The starting design is a nanobody against a phytochelatin synthase family protein from Nostocales, and it sits mainly with CDR2 across the target's strands, flanked by CDR1 and CDR3. All structures and outcomes here are computed predictions, untested by experiment.

Target: MSIRVEHFDKPSMTLEAFTREVEAAVCDENDVHILNFNTRIAHENPSLEGGHFSLLADYEPETQEITIADTNPKRYTRFWKCPIGRIYAACVDKDSSSNRSRGMIVLRRKEKVNLAGNGVVHPAEIALNALHSE

Starting design: QVQLVESGGGLVQPGGRLRLSCAASGFTGGIRITQWYRQSPGTERELVAAIFRKGGITDYGDSVKGRFTISRDNAKTTVYLEMNSLKPEDTATYYCSAKAGPTEYWGRGTQVTVSS

Predicted structure:
Amino acid sequence: MSIRVEHFDKPSMTLEAFTREVEAAVCDENDVHILNFNTRIAHENPSLEGGHFSLLADYEPETQEITIADTNPKRYTRFWKCPIGRIYAACVDKDSSSNRSRGMIVLRRKEKVNLAGNGVVHPAEIALNALHSE
Amino acid sequence: QVQLVESGGGLVQPGGRLRLSCAASGFTGGIRITQWYRQSPGTERELVAAIFRKGGITDYGDSVKGRFTISRDNAKTTVYLEMNSLKPEDTATYYCSAKAGPTEYWGRGTQVTVSS
């Protein structure tokens, strides 16, 4: 398994570039994309806490909606939809603790693993470890 | 041309097991999400389980978590729902649905009855 950390503060990481990766990613059974985003932006709710990790589950090009599999189902709806432009903006948001944009973590696997409540390692734990090891 | 066909339903005693199958055919664009729903008379349709193509992500309704398992075969044409420790409240018509592109397709359903 290999890990790629992608911060969204590079000029090459445009909405268009993110959209192209998401379109390709939702057809891939093996790779896992963990999104790191500002919840207040993603849910348009200023009362929410700041940063959060969740899985890319699906994307529909005709409606431009991304489906997120949430890592905290007690606090948020387990699966929710968001315009891809809004999730992109939420990932671009600067994380004050790292002084970098949020972004995403890509896990490249050789074998299938069930991450949605039945997996061996929780996605948020994977993401935090990856960010710590930068 | 597009078809989803559920099978494997039936009458079973409490504590029993059943395996439902959802066979998909005619899908040219690939299926990104396959789901099982259930409905009893007078109630709203309830999500039971889902499997996403992306990363093999699965999800379960709270009432079935730990008892039911959704899976997909190697050829990826059939999705299964393994139902264990069945209870009378699991009695319902079980529907398979699949999302391919913007369209959500539904099967006709298979009846599961859990009774003494």

Numbering runs sequentially along each chain rather than by an antibody scheme. The binder's Phe52 and Ile57 cover a largely hydrophobic patch around target Ala57 and Phe79. Nearby, its Arg32 pairs with target Asp58 and Glu60, and its Arg53 with target Glu29.

What happens when CDR2 changes phenylalanine 52 to leucine and glycine 55 to glutamate? The phenylalanine touches target Ala57, Asp58 and Phe79, while the glycine's backbone hydrogen-bonds to target Asp28, Glu29 and Arg109. The candidate ranks lower and is dropped. The binder shifts, its Leu52 misses Asp58, and its Glu55 trades those bonds for contact with target Val32 and Leu55. Burying a charge there may be costly, but either mutation could be responsible.

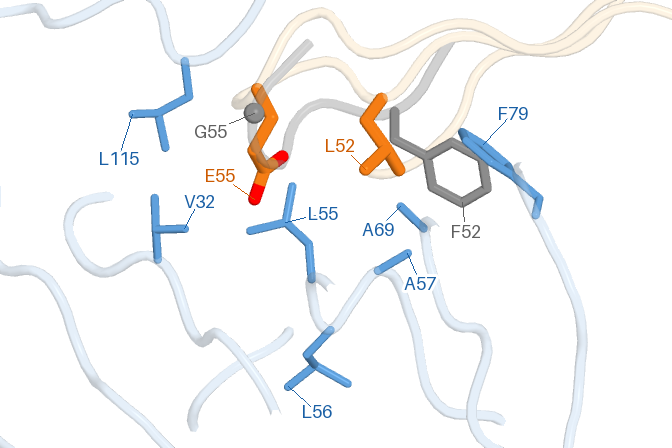
Glycine 55 to glutamate and phenylalanine 52 to leucine near target Val32, Leu55 and Phe79, with the old binder overlaid on the new pose, old side chains gray, new ones orange and target residues blue. Only one of the repeated predictions is pictured each time, with dashes for its possible hydrogen bonds; the text goes by what most predictions agree on, which may be fewer bonds.

How does isoleucine 57 to leucine fare? This CDR2 residue rests on target Leu55, Ala57 and Phe79. The candidate comes out ahead in the prediction and becomes the working design. The leucine keeps only Ala57 and Phe79, and the binder loses Arg53's salt bridge and Gly55's backbone bonds to target Asp28 and Glu29, so the contacts do not explain the gain.

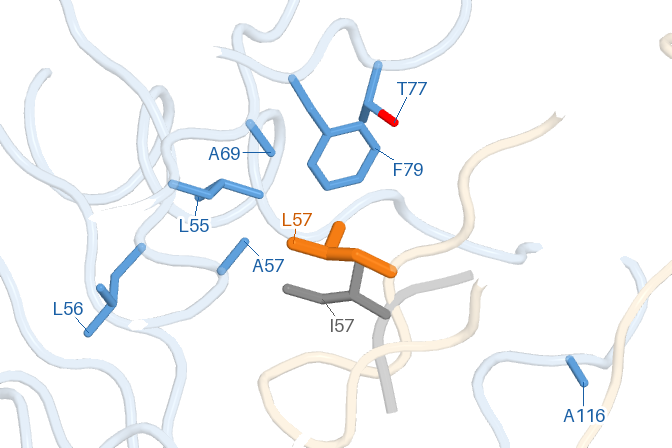
Isoleucine 57 to leucine beside target Leu55, Ala57 and Phe79.

What about phenylalanine 52 to leucine alone, replacing the ring against target Ala57, Asp58 and Phe79? It underperforms badly in silico. Again Asp58 is missed and the binder shifts, with its Arg32 losing a hydrogen bond to the backbone of target Tyr59. Leucine is hydrophobic too, but probably lacks the broad, flat face this patch suits.

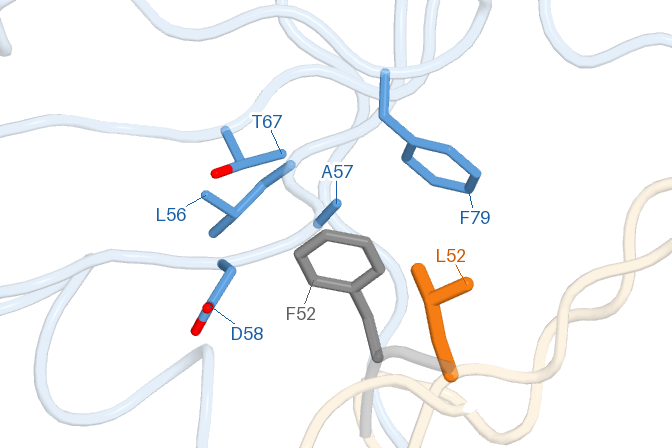
Phenylalanine 52 to leucine beside target Ala57, Asp58 and Phe79.

What follows from isoleucine 33 to arginine in CDR1, with leucine 57 to glutamate? The former touches target Asp58, the latter target Ala57 and Phe79. The candidate ranks about level and is not kept. The binder's Arg33 forms a salt bridge with Asp58, and its Glu57 forms one with target Arg78 while touching Ala69 and Phe79. These pairings may only repay the cost of stripping water from the charges.

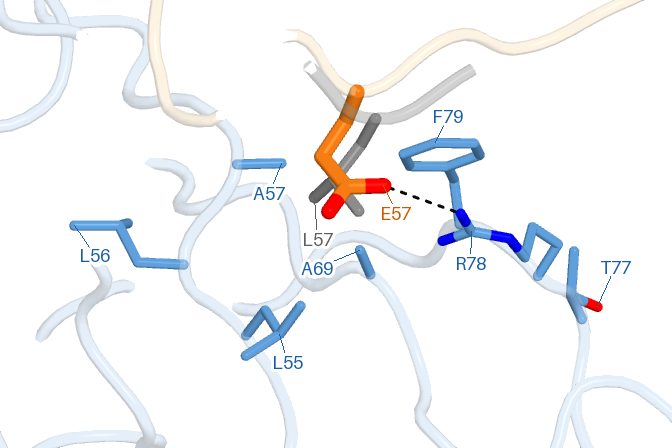
Leucine 57 to glutamate near target Ala69, Arg78 and Phe79.

How does CDR2 respond to phenylalanine 52 to serine, glycine 55 to aspartate, leucine 57 to isoleucine and threonine 58 to proline? The phenylalanine and leucine cover the hydrophobic patch, the threonine grazes it, and the glycine now has no lasting contact. This candidate is predicted to bind far worse. It cannot be placed reliably, so there are no contacts to read. Losing the ring is one plausible cause among several.

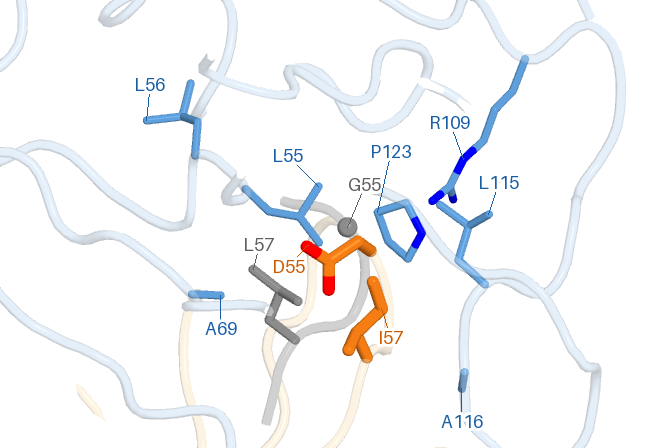
Leucine 57 to isoleucine and glycine 55 to aspartate near target Leu55, Ala69 and Arg109.

What of lysine 54 to alanine with glycine 55 to alanine? The glycine is free, but the lysine touches target Ala25, Val26, Leu56 and Ala57 and hydrogen-bonds to Asp31 and His33. The pair outperforms the working design in silico and replaces it. The binder's Ala54 meets target Ala57, its Ala55 meets target Val32, and its Leu57 now reaches target Ala69. Small nonpolar groups may fit here more cheaply than a buried charge, though neither mutation is tested alone.

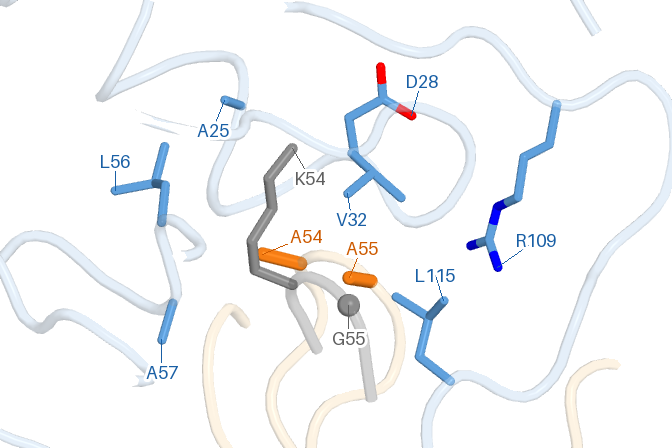
Lysine 54 to alanine and glycine 55 to alanine near target Val32, Leu56 and Ala57.

Where does arginine 32 to asparagine lead? This CDR1 arginine touches target Val26, forms salt bridges with Asp58 and Glu60, and bonds to the Tyr59 backbone. The candidate falls behind in the prediction. The binder shifts, and the asparagine manages just a hydrogen bond to Asp58. It seems too short, as well as uncharged, to serve both acids.

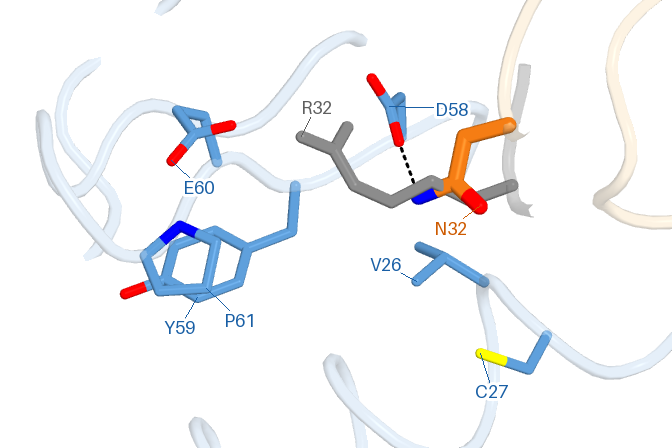
Arginine 32 to asparagine near target Asp58, Tyr59 and Glu60.

What results from glycine 30 to leucine, phenylalanine 52 to threonine, threonine 58 to phenylalanine and aspartate 59 to alanine? The glycine brushes target Cys27, the phenylalanine covers its usual patch, the threonine skims target Arg78 and Phe79, and the aspartate touches Phe79. The combination ranks lower. In a shifted pose, the binder's Leu30 meets Cys27, its Phe58 reaches target His122, and its Ala59 touches target Thr77 and Phe79. Its Thr52 retains only Phe79, a loss that may outweigh those additions.

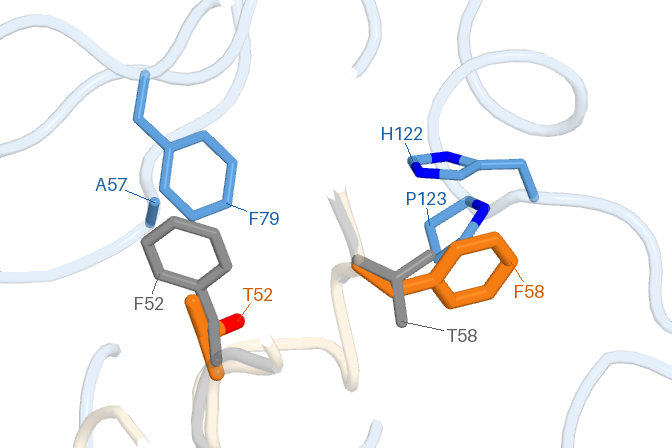
Threonine 58 to phenylalanine and phenylalanine 52 to threonine near target Phe79 and His122, with the old binder overlaid on the new pose.

What does proline 102 to threonine do in CDR3, where the proline only grazes target Glu60, Pro61 and Glu62? The ranking is essentially unchanged, and the proline stays. The threonine leans on Glu62, a peripheral contact that apparently adds little.

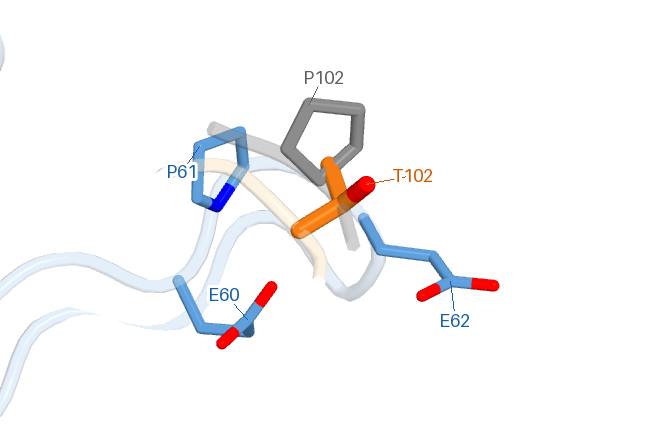
Proline 102 to threonine beside target Glu60, Pro61 and Glu62.

And arginine 53 to isoleucine? This CDR2 arginine lies along target Val26 through Glu29, again forming a salt bridge with Glu29. The candidate comes out far behind in the prediction. The binder takes a different pose, leaving the isoleucine without a stable partner. A long, positive side chain at this acidic loop probably helps set the orientation.

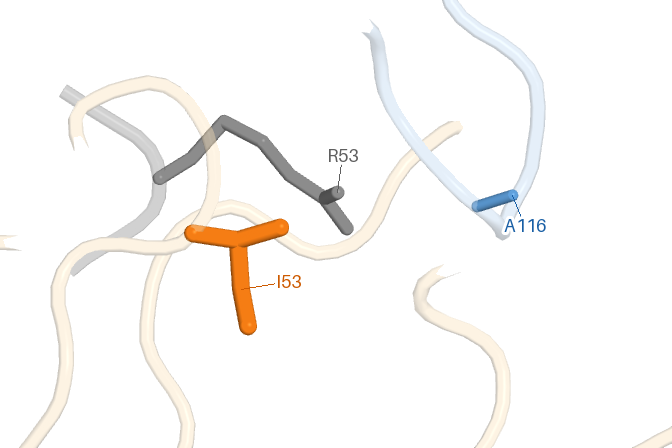
Arginine 53 to isoleucine near target Ala116, with the old binder overlaid on the new pose.

How do glycine 30 to proline, isoleucine 33 to valine, threonine 58 to leucine and glutamate 104 to arginine fare together? The glycine brushes target Cys27, the isoleucine touches target Asp58, the threonine skims target Arg78 and Phe79, and the CDR3 glutamate makes no consistent contact. The candidate ranks higher, and all four mutations join the working design. The binder's Pro30 settles against Cys27 and its Val33 keeps Asp58, while its Leu58 and Arg104 make little or no contact. Proline may stiffen CDR1, and arginine may suit the acidic surface from a distance, but the credit cannot be divided.

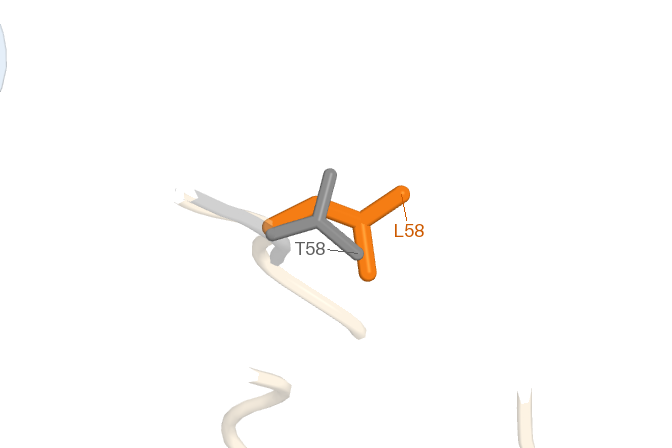
Threonine 58 to leucine, with the old binder overlaid on the new pose and no target residue close enough to draw.

What comes of phenylalanine 52 to tyrosine, at the contact with target Ala57, Asp58 and Phe79? The two tie, near enough, in silico, and phenylalanine remains. Tyrosine keeps all three partners, suggesting that the ring does the work and the hydroxyl is merely tolerated.

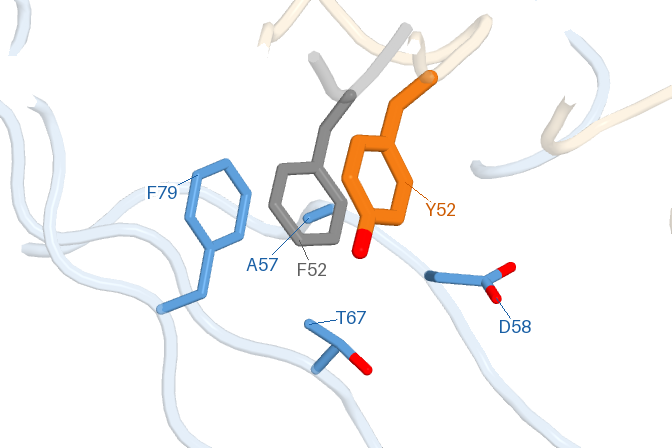
Phenylalanine 52 to tyrosine beside target Ala57, Asp58 and Phe79.

How does arginine 32 to tyrosine compare, given the arginine's bonds to target Asp58, Tyr59 and Glu60? It is predicted to bind much worse. The binder shifts, and the ring lies against target Val26 and Cys27 with none of those bonds. Bulk seems a poor substitute for positive charge.

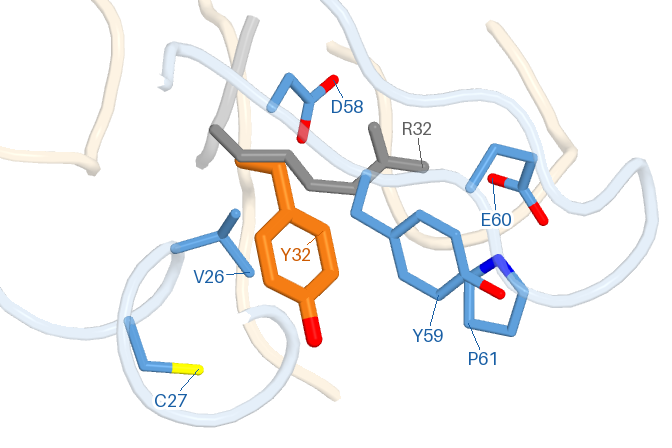
Arginine 32 to tyrosine near target Val26, Cys27, Asp58 and Glu60.

What if arginine 32 to tyrosine comes with aspartate 59 to glycine? The arginine holds the two target acids, and the aspartate touches target Phe79. This candidate also ranks far lower. The pose shifts, the tyrosine again meets Val26 and Cys27, and the glycine scarcely reaches the target. The missing salt bridges are the likely cause, as before.

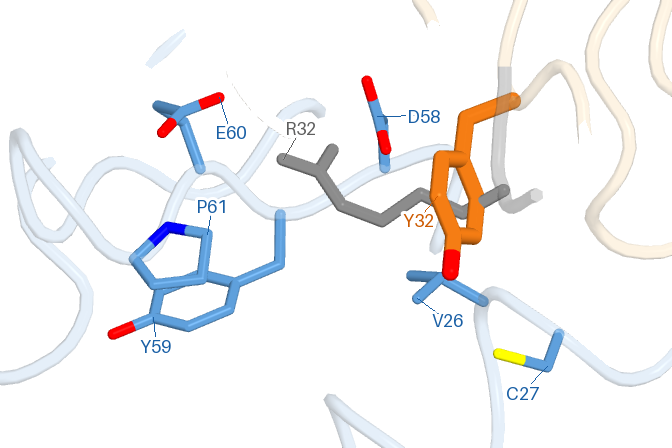
Arginine 32 to tyrosine beside target Val26, Asp58, Tyr59 and Glu60.

What is the effect of proline 30 to arginine with proline 102 to leucine? The first proline rests on target Cys27, and the second grazes target Glu60 through Glu62. The pair underperforms by a wide margin in silico. The binder's Arg30 touches target Glu29 and its Leu102 reaches target Glu23, Cys27 and Pro61, but the pose shifts and its Arg32 lets go of Tyr59 and Glu60. The new contacts may come at the expense of more valuable ones.

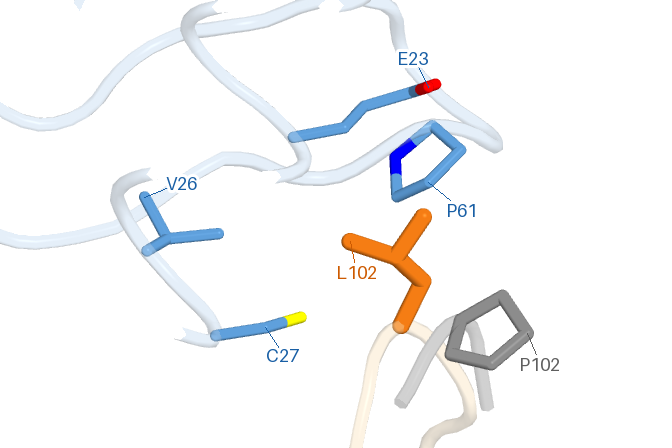
Proline 102 to leucine near target Glu23, Cys27 and Pro61, with the old binder overlaid on the new pose.

How about arginine 32 to asparagine with phenylalanine 52 to histidine? Both original residues meet target Asp58, the arginine also holding Glu60 and the phenylalanine Ala57 and Phe79. The prediction puts this candidate far behind. The asparagine hardly engages, and the smaller, more polar histidine misses Ala57. Either loss could contribute.

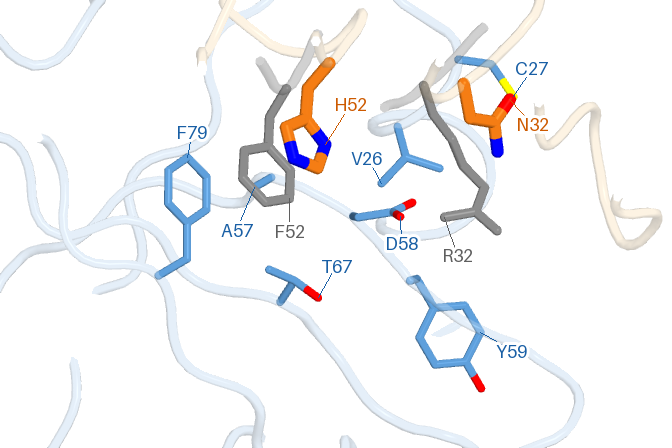
Arginine 32 to asparagine and phenylalanine 52 to histidine near target Ala57, Asp58 and Phe79.

What does arginine 32 to asparagine do alone in the present working design, where the arginine still bonds to target Asp58, Tyr59 and Glu60? It ranks far lower. The asparagine only brushes target Val26, Cys27 and Asp58, and the binder's Val33 loses Asp58 too. This mutation suffices for a large drop, probably through the lost charge pairing.

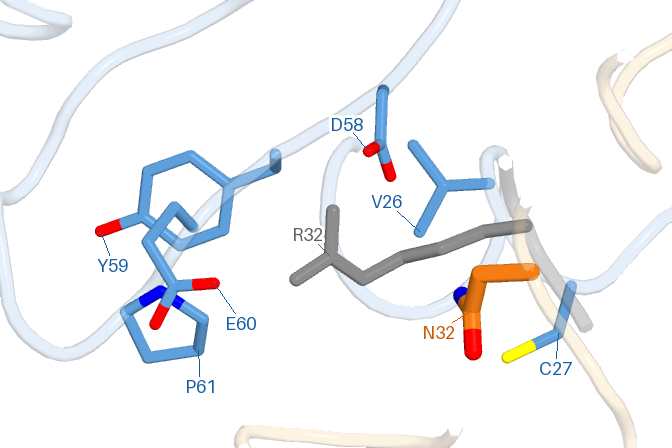
Arginine 32 to asparagine beside target Val26, Cys27, Asp58 and Glu60.

The best design overall carries Pro30, Val33, Ala54, Ala55, Leu57, Leu58 and Arg104. It is predicted to bind far better than the start, with a confidently modelled interface.

Final design: QVQLVESGGGLVQPGGRLRLSCAASGFTGPIRVTQWYRQSPGTERELVAAIFRAAGLLDYGDSVKGRFTISRDNAKTTVYLEMNSLKPEDTATYYCSAKAGPTRYWGRGTQVTVSS

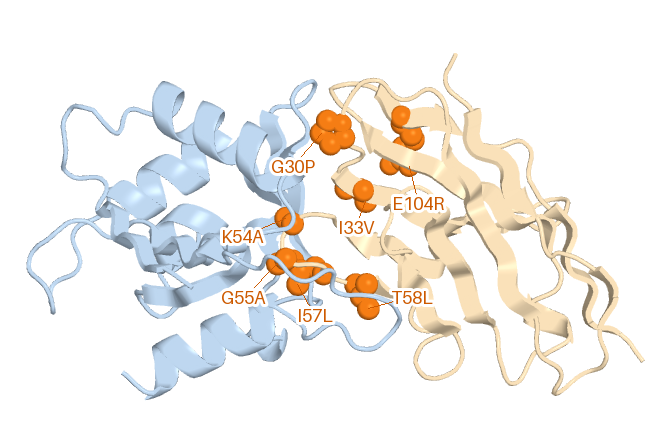
The final complex, with the target pale blue, the binder pale orange and side chains that differ from the start as orange spheres.

Against this target, the predictions favor an aromatic center flanked by positive charges. Binder position 52 does best with phenylalanine or tyrosine over target Ala57, Asp58 and Phe79, with leucine alongside at binder position 57. Arginine at binder position 32 serves target Asp58 and Glu60, and arginine at 53 serves target Glu29. Alanines at binder positions 54 and 55 are favored as a pair, and proline at 30 as part of a group. The predictions argue against replacing either arginine with a neutral residue, shrinking the ring at 52, or adding outlying contacts that pull these three residues out of place.